Redesigning a minibinder against the kinase BtrW

The starting design was a 77-residue minibinder built from strands and a long helix, and the model could not place it reliably on its target, the serine/threonine-protein kinase BtrW from unclassified Candidatus Omnitrophota. All structures and binding effects described here were computed, not measured.

The target sequence, possibly a single domain: MEKVFELESNAEILIDLRKDLRDLLRQAGWDGKSMDKIVLSVDEALTNVIRHAYAGVRGPIRLTFRDSEEKTEITIEDHGKKFDPTLVPEPKLPREEPGGLGVHLIRTIMDELIYDKNFLEGNRLRMIKRKPRK

The starting binder: MKEDEFEEIEIEVPPPGGPFKIIAKAYRSNEDFLPEILVKRDEDGEGDDDEEDEEYLTDKLIDLIIEFRERLERKRR

Co-folded model of the target and the binder:
Amino acid sequence: MEKVFELESNAEILIDLRKDLRDLLRQAGWDGKSMDKIVLSVDEALTNVIRHAYAGVRGPIRLTFRDSEEKTEITIEDHGKKFDPTLVPEPKLPREEPGGLGVHLIRTIMDELIYDKNFLEGNRLRMIKRKPRK
Amino acid sequence: MKEDEFEEIEIEVPPPGGPFKIIAKAYRSNEDFLPEILVKRDEDGEGDDDEEDEEYLTDKLIDLIIEFRERLERKRR
């Protein structure tokens, strides 16, 4: 199953997106806590696009939701300045400084975080969460 | 001259691995983004941090951020 969202880099669209994402994640079989964590990962990734890739300038964002029996995959594409979150070092906790935790949270929640270095128009980030087998 | 208004929630994280304070600040000028998060050791609770469970602390941080995010969304309505 696949669903594509065409968005702009502003935060007002994110509220409706979160609602739609929660519905898709529930249909994909995730429990409530897992859904909230995956939505948090998407929020952090979109914040990086808004704050770093576009740096306050409005620009397009494409979010692609893909789901299968084995995994859920979320791809975020933009046309902003290059920002590869996989190069962000893991922070040590506890920390005395504010900030710098967003990518750490994504890495903690998602099973794979893949940045496409060959996407020349901007940034393409893939986030994959594998479904449990028990 | 003006200062940004913000809302703050502070939670102490008890042992194991604590005490820590998790502080989330949401400024009105940034209310559409995730809050700025600060994790620090409690000043009165200074002890051996080598034995702390970073995984436990991270899980509590995730739960707090999710709760705080939901509170911000309700407030913006």

Each trial made one or more replacements in the baseline, the best binder up to that point.

The first trial made Leu38→Tyr in the binder's third strand, where the leucine had no assignable contacts. The variant was predicted to bind about as well as the baseline. The larger, aromatic side chain left its placement uncertain, and it was not kept.

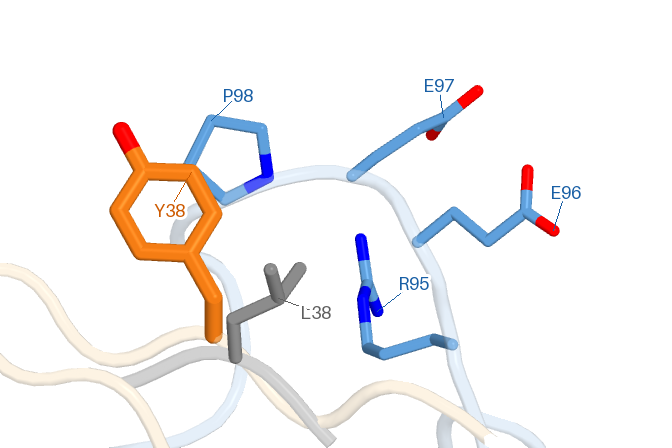
Leu38→Tyr, with the old side chain in gray, the new one in orange, and target Arg95, Glu96, Glu97 and Pro98 in blue. Each close-up shows one of several predicted models, with close polar atoms joined by dashes; the text counts only contacts that most of the models share.

Trial 2 combined Val39→Gln + Ile65→Trp + Arg69→Asp, the first in the third strand and the others in the helix, none with known partners. This was modelled as the weaker binder and dropped. It too lacked a settled position, so contacts could not explain the loss.

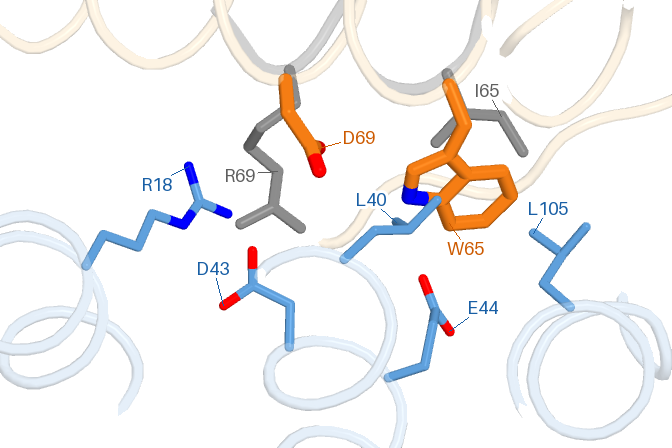
Arg69→Asp and Ile65→Trp, with target Arg18, Leu40, Asp43, Glu44 and Leu105.

Trial 3 returned to the strand leucine with Leu38→Asn. The prediction placed it level with the baseline, which stayed. A small polar side chain did no more to define an interface than tyrosine had.

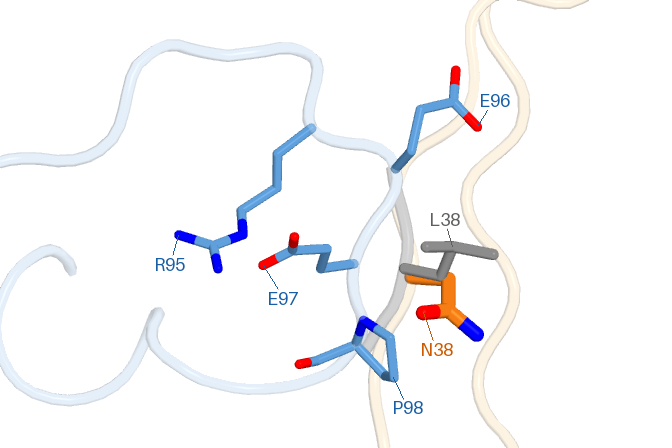
Leu38→Asn, with target Arg95, Glu96, Glu97 and Pro98.

Trial 4 made Leu34→Gln + Leu57→Phe + Glu73→Asp, changing one strand and two helix residues with no established contacts. According to the model, the set likely had no effect on binding. No clear docking emerged, and it was set aside.

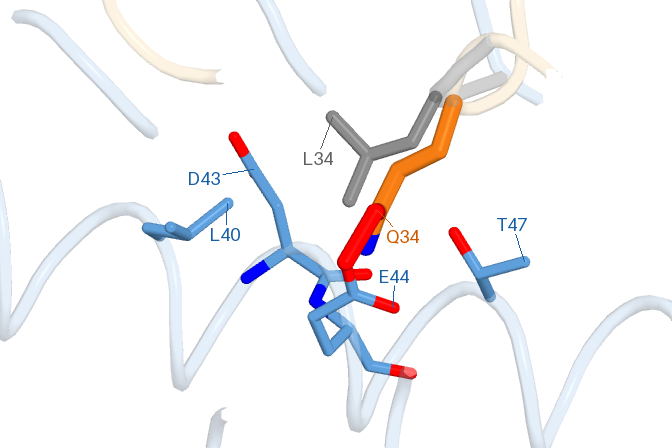
Leu34→Gln, with target Leu40, Asp43, Glu44 and Thr47.

Trial 5, Arg76→Lys, exchanged one positive side chain for another near the end of the helix. Predicted binding stayed put. This conservative change left the binder unplaced and was not adopted.

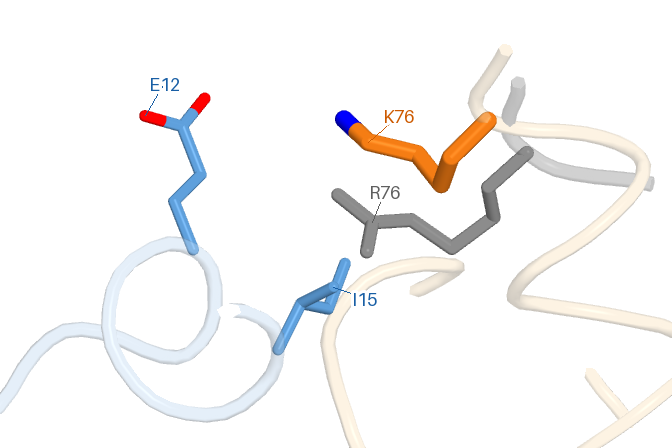
Arg76→Lys, with target Glu12 and Ile15.

Trial 6 made Leu34→Ala + Arg41→Trp + Leu57→Tyr, two in the third strand and one in the helix, again with no contacts to go on. The variant was computed to be much like the baseline in binding. Its position remained unresolved, and the starting design stood.

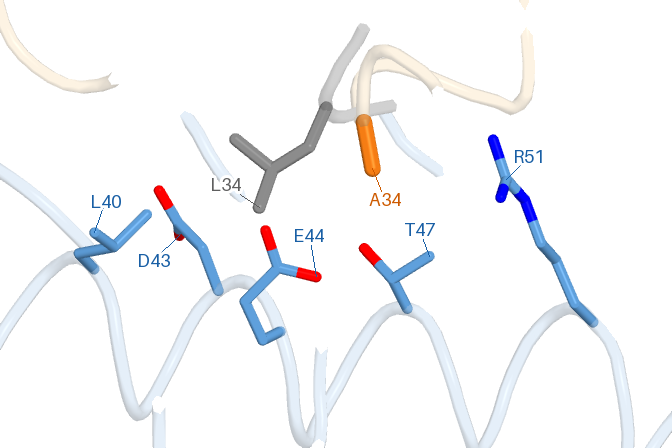
Leu34→Ala, with target Leu40, Asp43, Glu44, Thr47 and Arg51.

Trial 7 made Asp49→Leu in a loop, where the aspartate had no defined partner. This was predicted to be the stronger binder and became the baseline. The design now docked with confidence, with Leu49 resting on target Leu93 and Pro94. That nonpolar stretch of target loop probably suited a leucine better than a carboxylate, which is costly to take out of water.

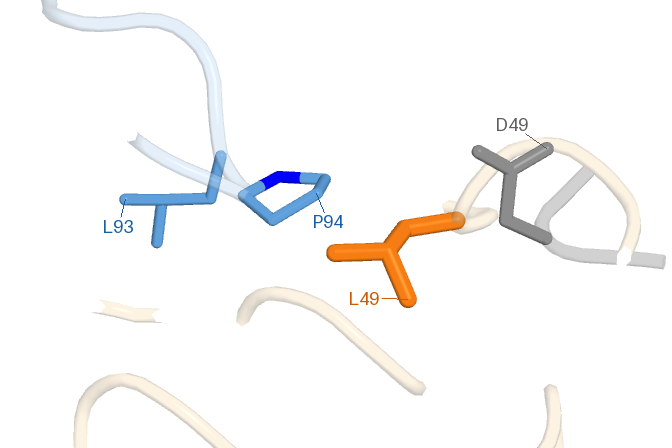
Asp49→Leu, with target Leu93 and Pro94.

Trial 8 made Leu49→Asn + Glu54→Gln + Ile62→Ala. Leu49 held the contacts just described; in the helix, Glu54 grazed target Leu93, and Ile62 lay against target Lys37, Leu40, Leu105 and Ile109. The calculation placed the variant below the baseline, and it was discarded. Reliable docking disappeared, plausibly because two hydrophobic anchors went at once, though their effects could not be separated.

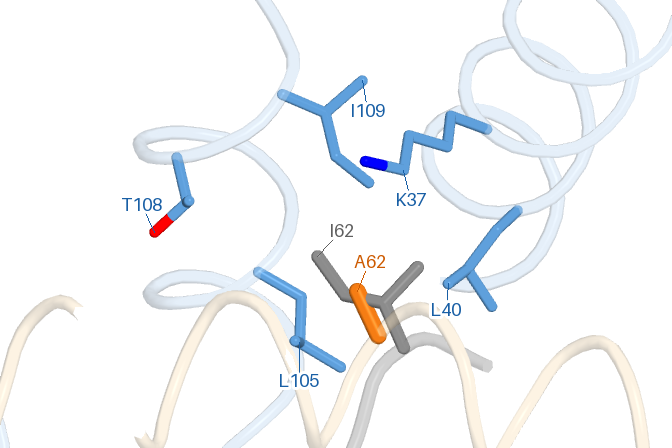
Ile62→Ala, with target Lys37, Leu40, Leu105, Thr108 and Ile109.

Trial 9 made Glu31→His + Leu49→Met + Glu70→Val. Loop residue Glu31 brushed target Ala11, Leu49 covered target Leu93 and Pro94, and helix residue Glu70 sat near the similarly charged target Asp36. The model suggested little effect on binding, so the baseline held. Met49 kept the leucine's partners, while His31 and Val70 made no lasting contact. Another nonpolar side chain apparently served at position 49, and removing the charge clash brought no evident gain.

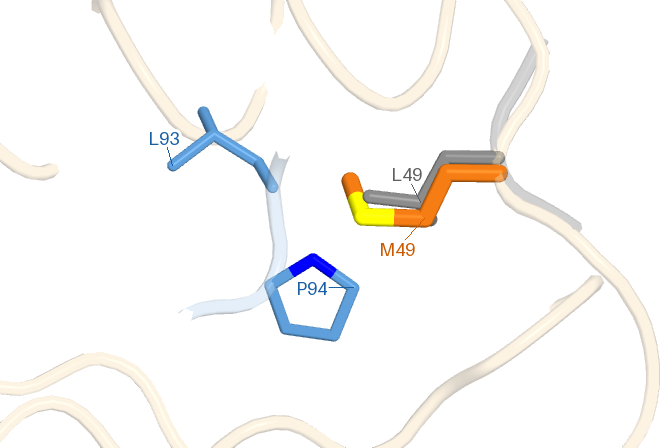
Leu49→Met, with target Leu93 and Pro94.

Trial 10 made Arg69→Lys in the helix. The arginine lay against target Asp43 and formed a salt bridge with it, close to the positive target Arg18. Expected binding stayed about the same, and arginine was retained. Lys69 kept both the bridge and the like-charge neighbor, suggesting that charge mattered more than shape. Elsewhere, binder Arg41 met target Pro94.

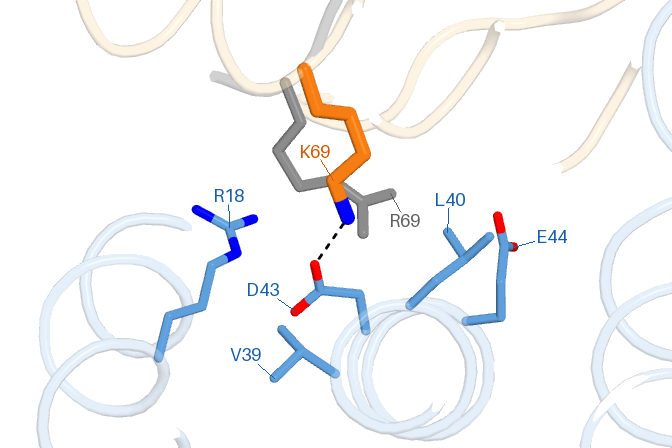
Arg69→Lys, with target Arg18, Leu40, Asp43 and Glu44.

Trial 11 made Glu31→Ile + Val39→Gln + Arg69→Met. Glu31 just reached target Ala11, Val39 touched target Pro94 and shared a backbone hydrogen bond with target Arg95, and Arg69 bridged to target Asp43. The variant was a weaker predicted binder than the baseline and was rejected. It could no longer be placed securely. Losing the valine's packing or the positive charge might have been responsible; trial 2 had also removed both, so neither was isolated.

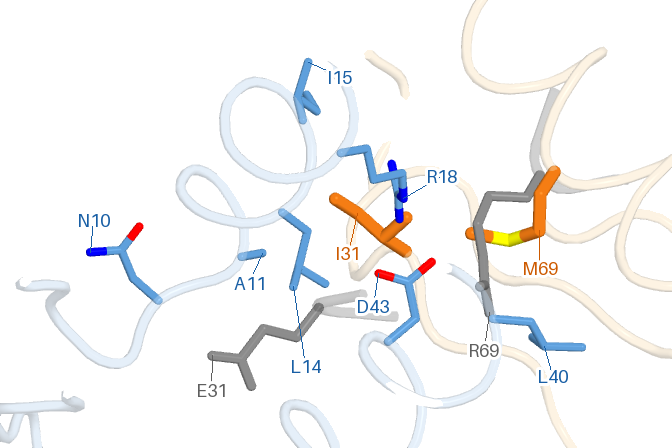
Arg69→Met and Glu31→Ile, with target Ala11, Ile15, Arg18, Leu40 and Asp43.

Trial 12 made Phe33→Gly + Asp48→Glu + Glu54→Gln. Neither Phe33 in the third strand nor Asp48 in a loop touched the target consistently, and Glu54 only skimmed target Leu93. The result was modelled as a far stronger binder and became the baseline.

Glu48 formed a salt bridge with target Lys92, perhaps thanks to its extra length, and Gln54 lay on target Leu93 and hydrogen-bonded to its backbone. Gly33 found no steady partner, but its flexibility may have helped neighboring Leu34 settle against target Ile50 and Arg51, with a backbone hydrogen bond to the latter. Binder Leu38 lost its packing with target Glu97, Val39 its bond to target Arg95, and Leu49 its packing with target Leu93. No single replacement could be credited, and Glu54→Gln had also been part of the losing set in trial 8.

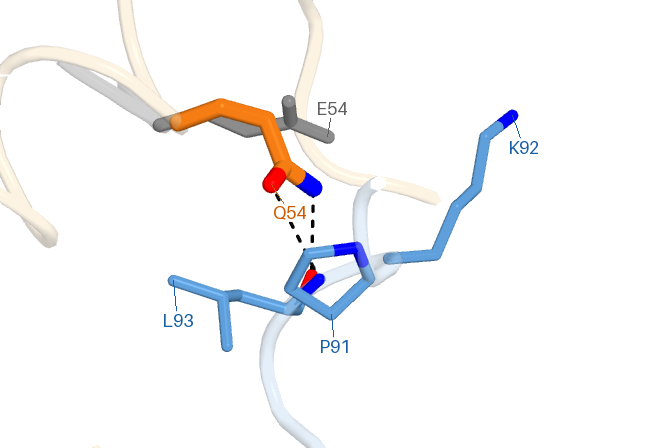
Glu54→Gln, with target Pro91, Lys92 and Leu93.

Trial 13 repeated Arg69→Lys, now that the arginine bridged to both Asp43 and Glu44 of the target. The prediction put it level with the baseline, and it was not carried forward. Lys69 kept both bridges, touched target Leu40 and came near target Arg18. Again, either positive side chain seemed to suit this acidic patch.

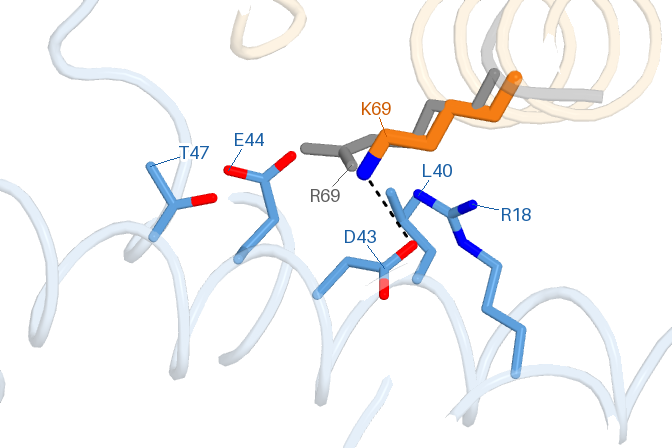
Arg69→Lys, with target Arg18, Leu40, Asp43, Glu44 and Thr47.

Trial 14 made Leu34→Glu, where the leucine nestled against target Ala11, Ile50 and Arg51. By the model's account, this likely diminished binding greatly, and leucine stayed. Glu34 gave up those contacts for a salt bridge with target Arg18, and binder Asp32 lost its bridge to target Arg51. A new charge pair apparently could not repay the lost packing. Changes here had seemed harmless in trials 4 and 6, but those designs had no settled interface to disrupt.

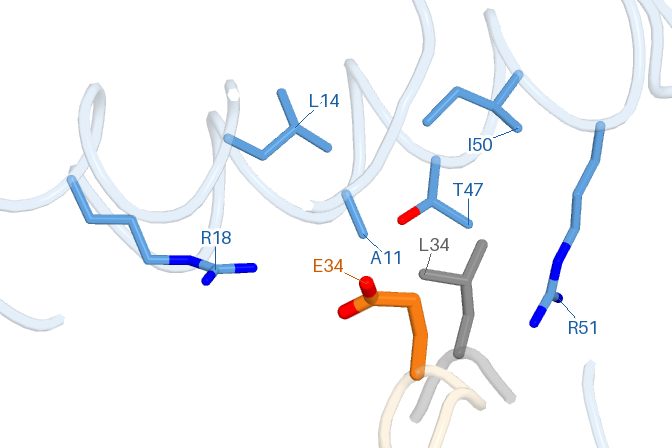
Leu34→Glu, with target Ala11, Arg18, Ile50 and Arg51.

Trial 15 made Tyr27→Ala in the second strand, where the ring made only glancing contact with target Pro98. Computed binding held steady, and the baseline was unchanged. Ala27 had no persistent contact, so the ring had probably contributed little to the interface.

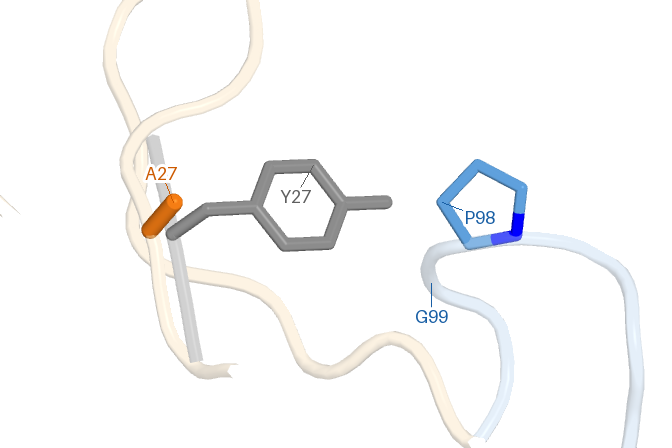
Tyr27→Ala, with target Pro98 and Gly99.

Trial 16 made Ile37→Leu + Val39→Ile + Ile62→Val. In the third strand, Ile37 touched target Leu101 and Val39 touched target Pro94, while Ile62 spanned target Lys37, Leu40, Thr108 and Ile109. The variant was about equal to the baseline in predicted binding and was not kept. Leu37 added a backbone hydrogen bond with target Gly99, and Ile39 kept the valine's partner. However, Val62 reached only target Lys37, and Leu34 lost its hydrogen bond to target Arg51, so gains and losses may have cancelled.

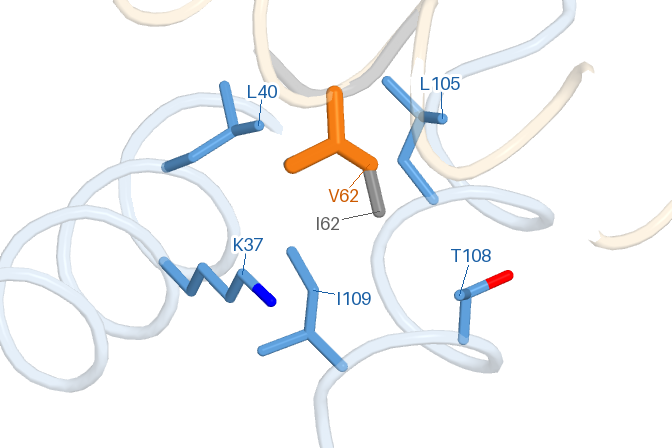
Ile62→Val, with target Lys37, Leu40, Leu105, Thr108 and Ile109.

Trial 17 made Ile37→Leu alone, at the position facing target Leu101. This was computed to be the stronger binder and became the baseline. Leu37 kept that contact and again paired its backbone with that of target Gly99. Moving the side-chain branch one carbon outward may have let the strand approach more closely. The result also suggested that one or both of the other replacements in trial 16 had masked a benefit.

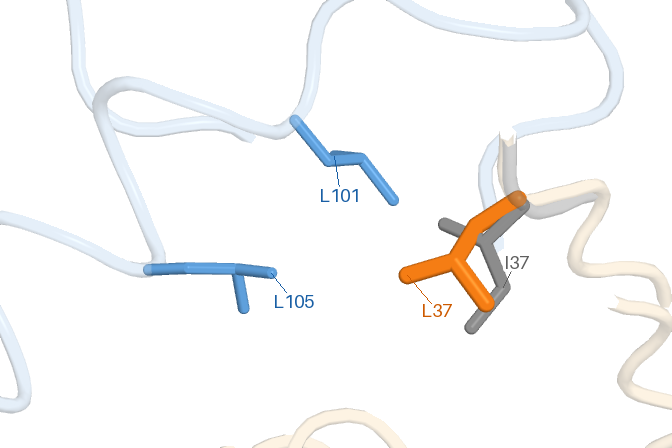
Ile37→Leu, with target Leu101 and Leu105.

Trial 18 repeated Leu34→Glu on this baseline, where the leucine still met target Ala11, Ile50 and Arg51. The model placed it far below the baseline, and it was dropped. Glu34 merely brushed target Ala11, Thr47 and Arg51, and binder Arg69 lost its packing against target Asp43. As before, a charged side chain seemed a poor fit for this partly nonpolar site.

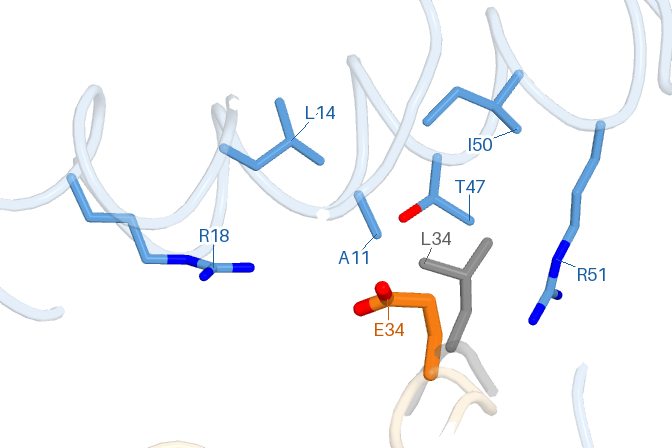
Leu34→Glu, with target Ala11, Thr47, Ile50 and Arg51.

The best design overall came from trial 17 and carried Phe33→Gly + Ile37→Leu + Asp48→Glu + Asp49→Leu + Glu54→Gln. It had a confidently modelled interface and was predicted to bind far better than the start.

Its sequence: MKEDEFEEIEIEVPPPGGPFKIIAKAYRSNEDGLPELLVKRDEDGEGELDEEDQEYLTDKLIDLIIEFRERLERKRR

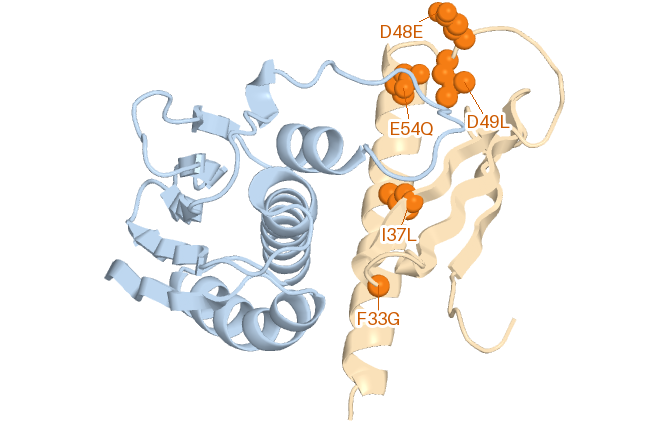
The final complex, with the target in pale blue, the binder in pale orange, and side chains that differ from the start as orange spheres.

Against this target, the predictions favored a binder that engaged through both its third strand and its helix. On the strand, they favored leucine at 34 against target Ala11, Ile50 and Arg51, flanked by acidic Asp32 and Glu36 pairing with that arginine. They preferred leucine to isoleucine at 37, against target Leu101, and accepted valine or isoleucine at 39, against target Pro94. In the final complex, these two positions also made backbone hydrogen bonds with target Gly99 and Arg95.

Beyond the strand, the favored design offered Glu48 to target Lys92 and Gln54 to target Leu93, though these arrived together with Gly33 and their shares were unknown. A nonpolar residue at 49 first established the modelled docking, but was not among the final contacts. Along the helix, Ile62, Ile65 and Ile66 gave hydrophobic cover around target Leu40, and Thr58 hydrogen-bonded to target His104. Arginine or lysine at 69 suited target Asp43 and Glu44, while Glu73 paired with target Arg18 and Arg22.

The predictions argued most clearly against glutamate at binder position 34. Less certainly, because the evidence came from combined replacements, they argued against polar side chains at 39 and 49, a smaller side chain at 62, and losing the positive charge at 69.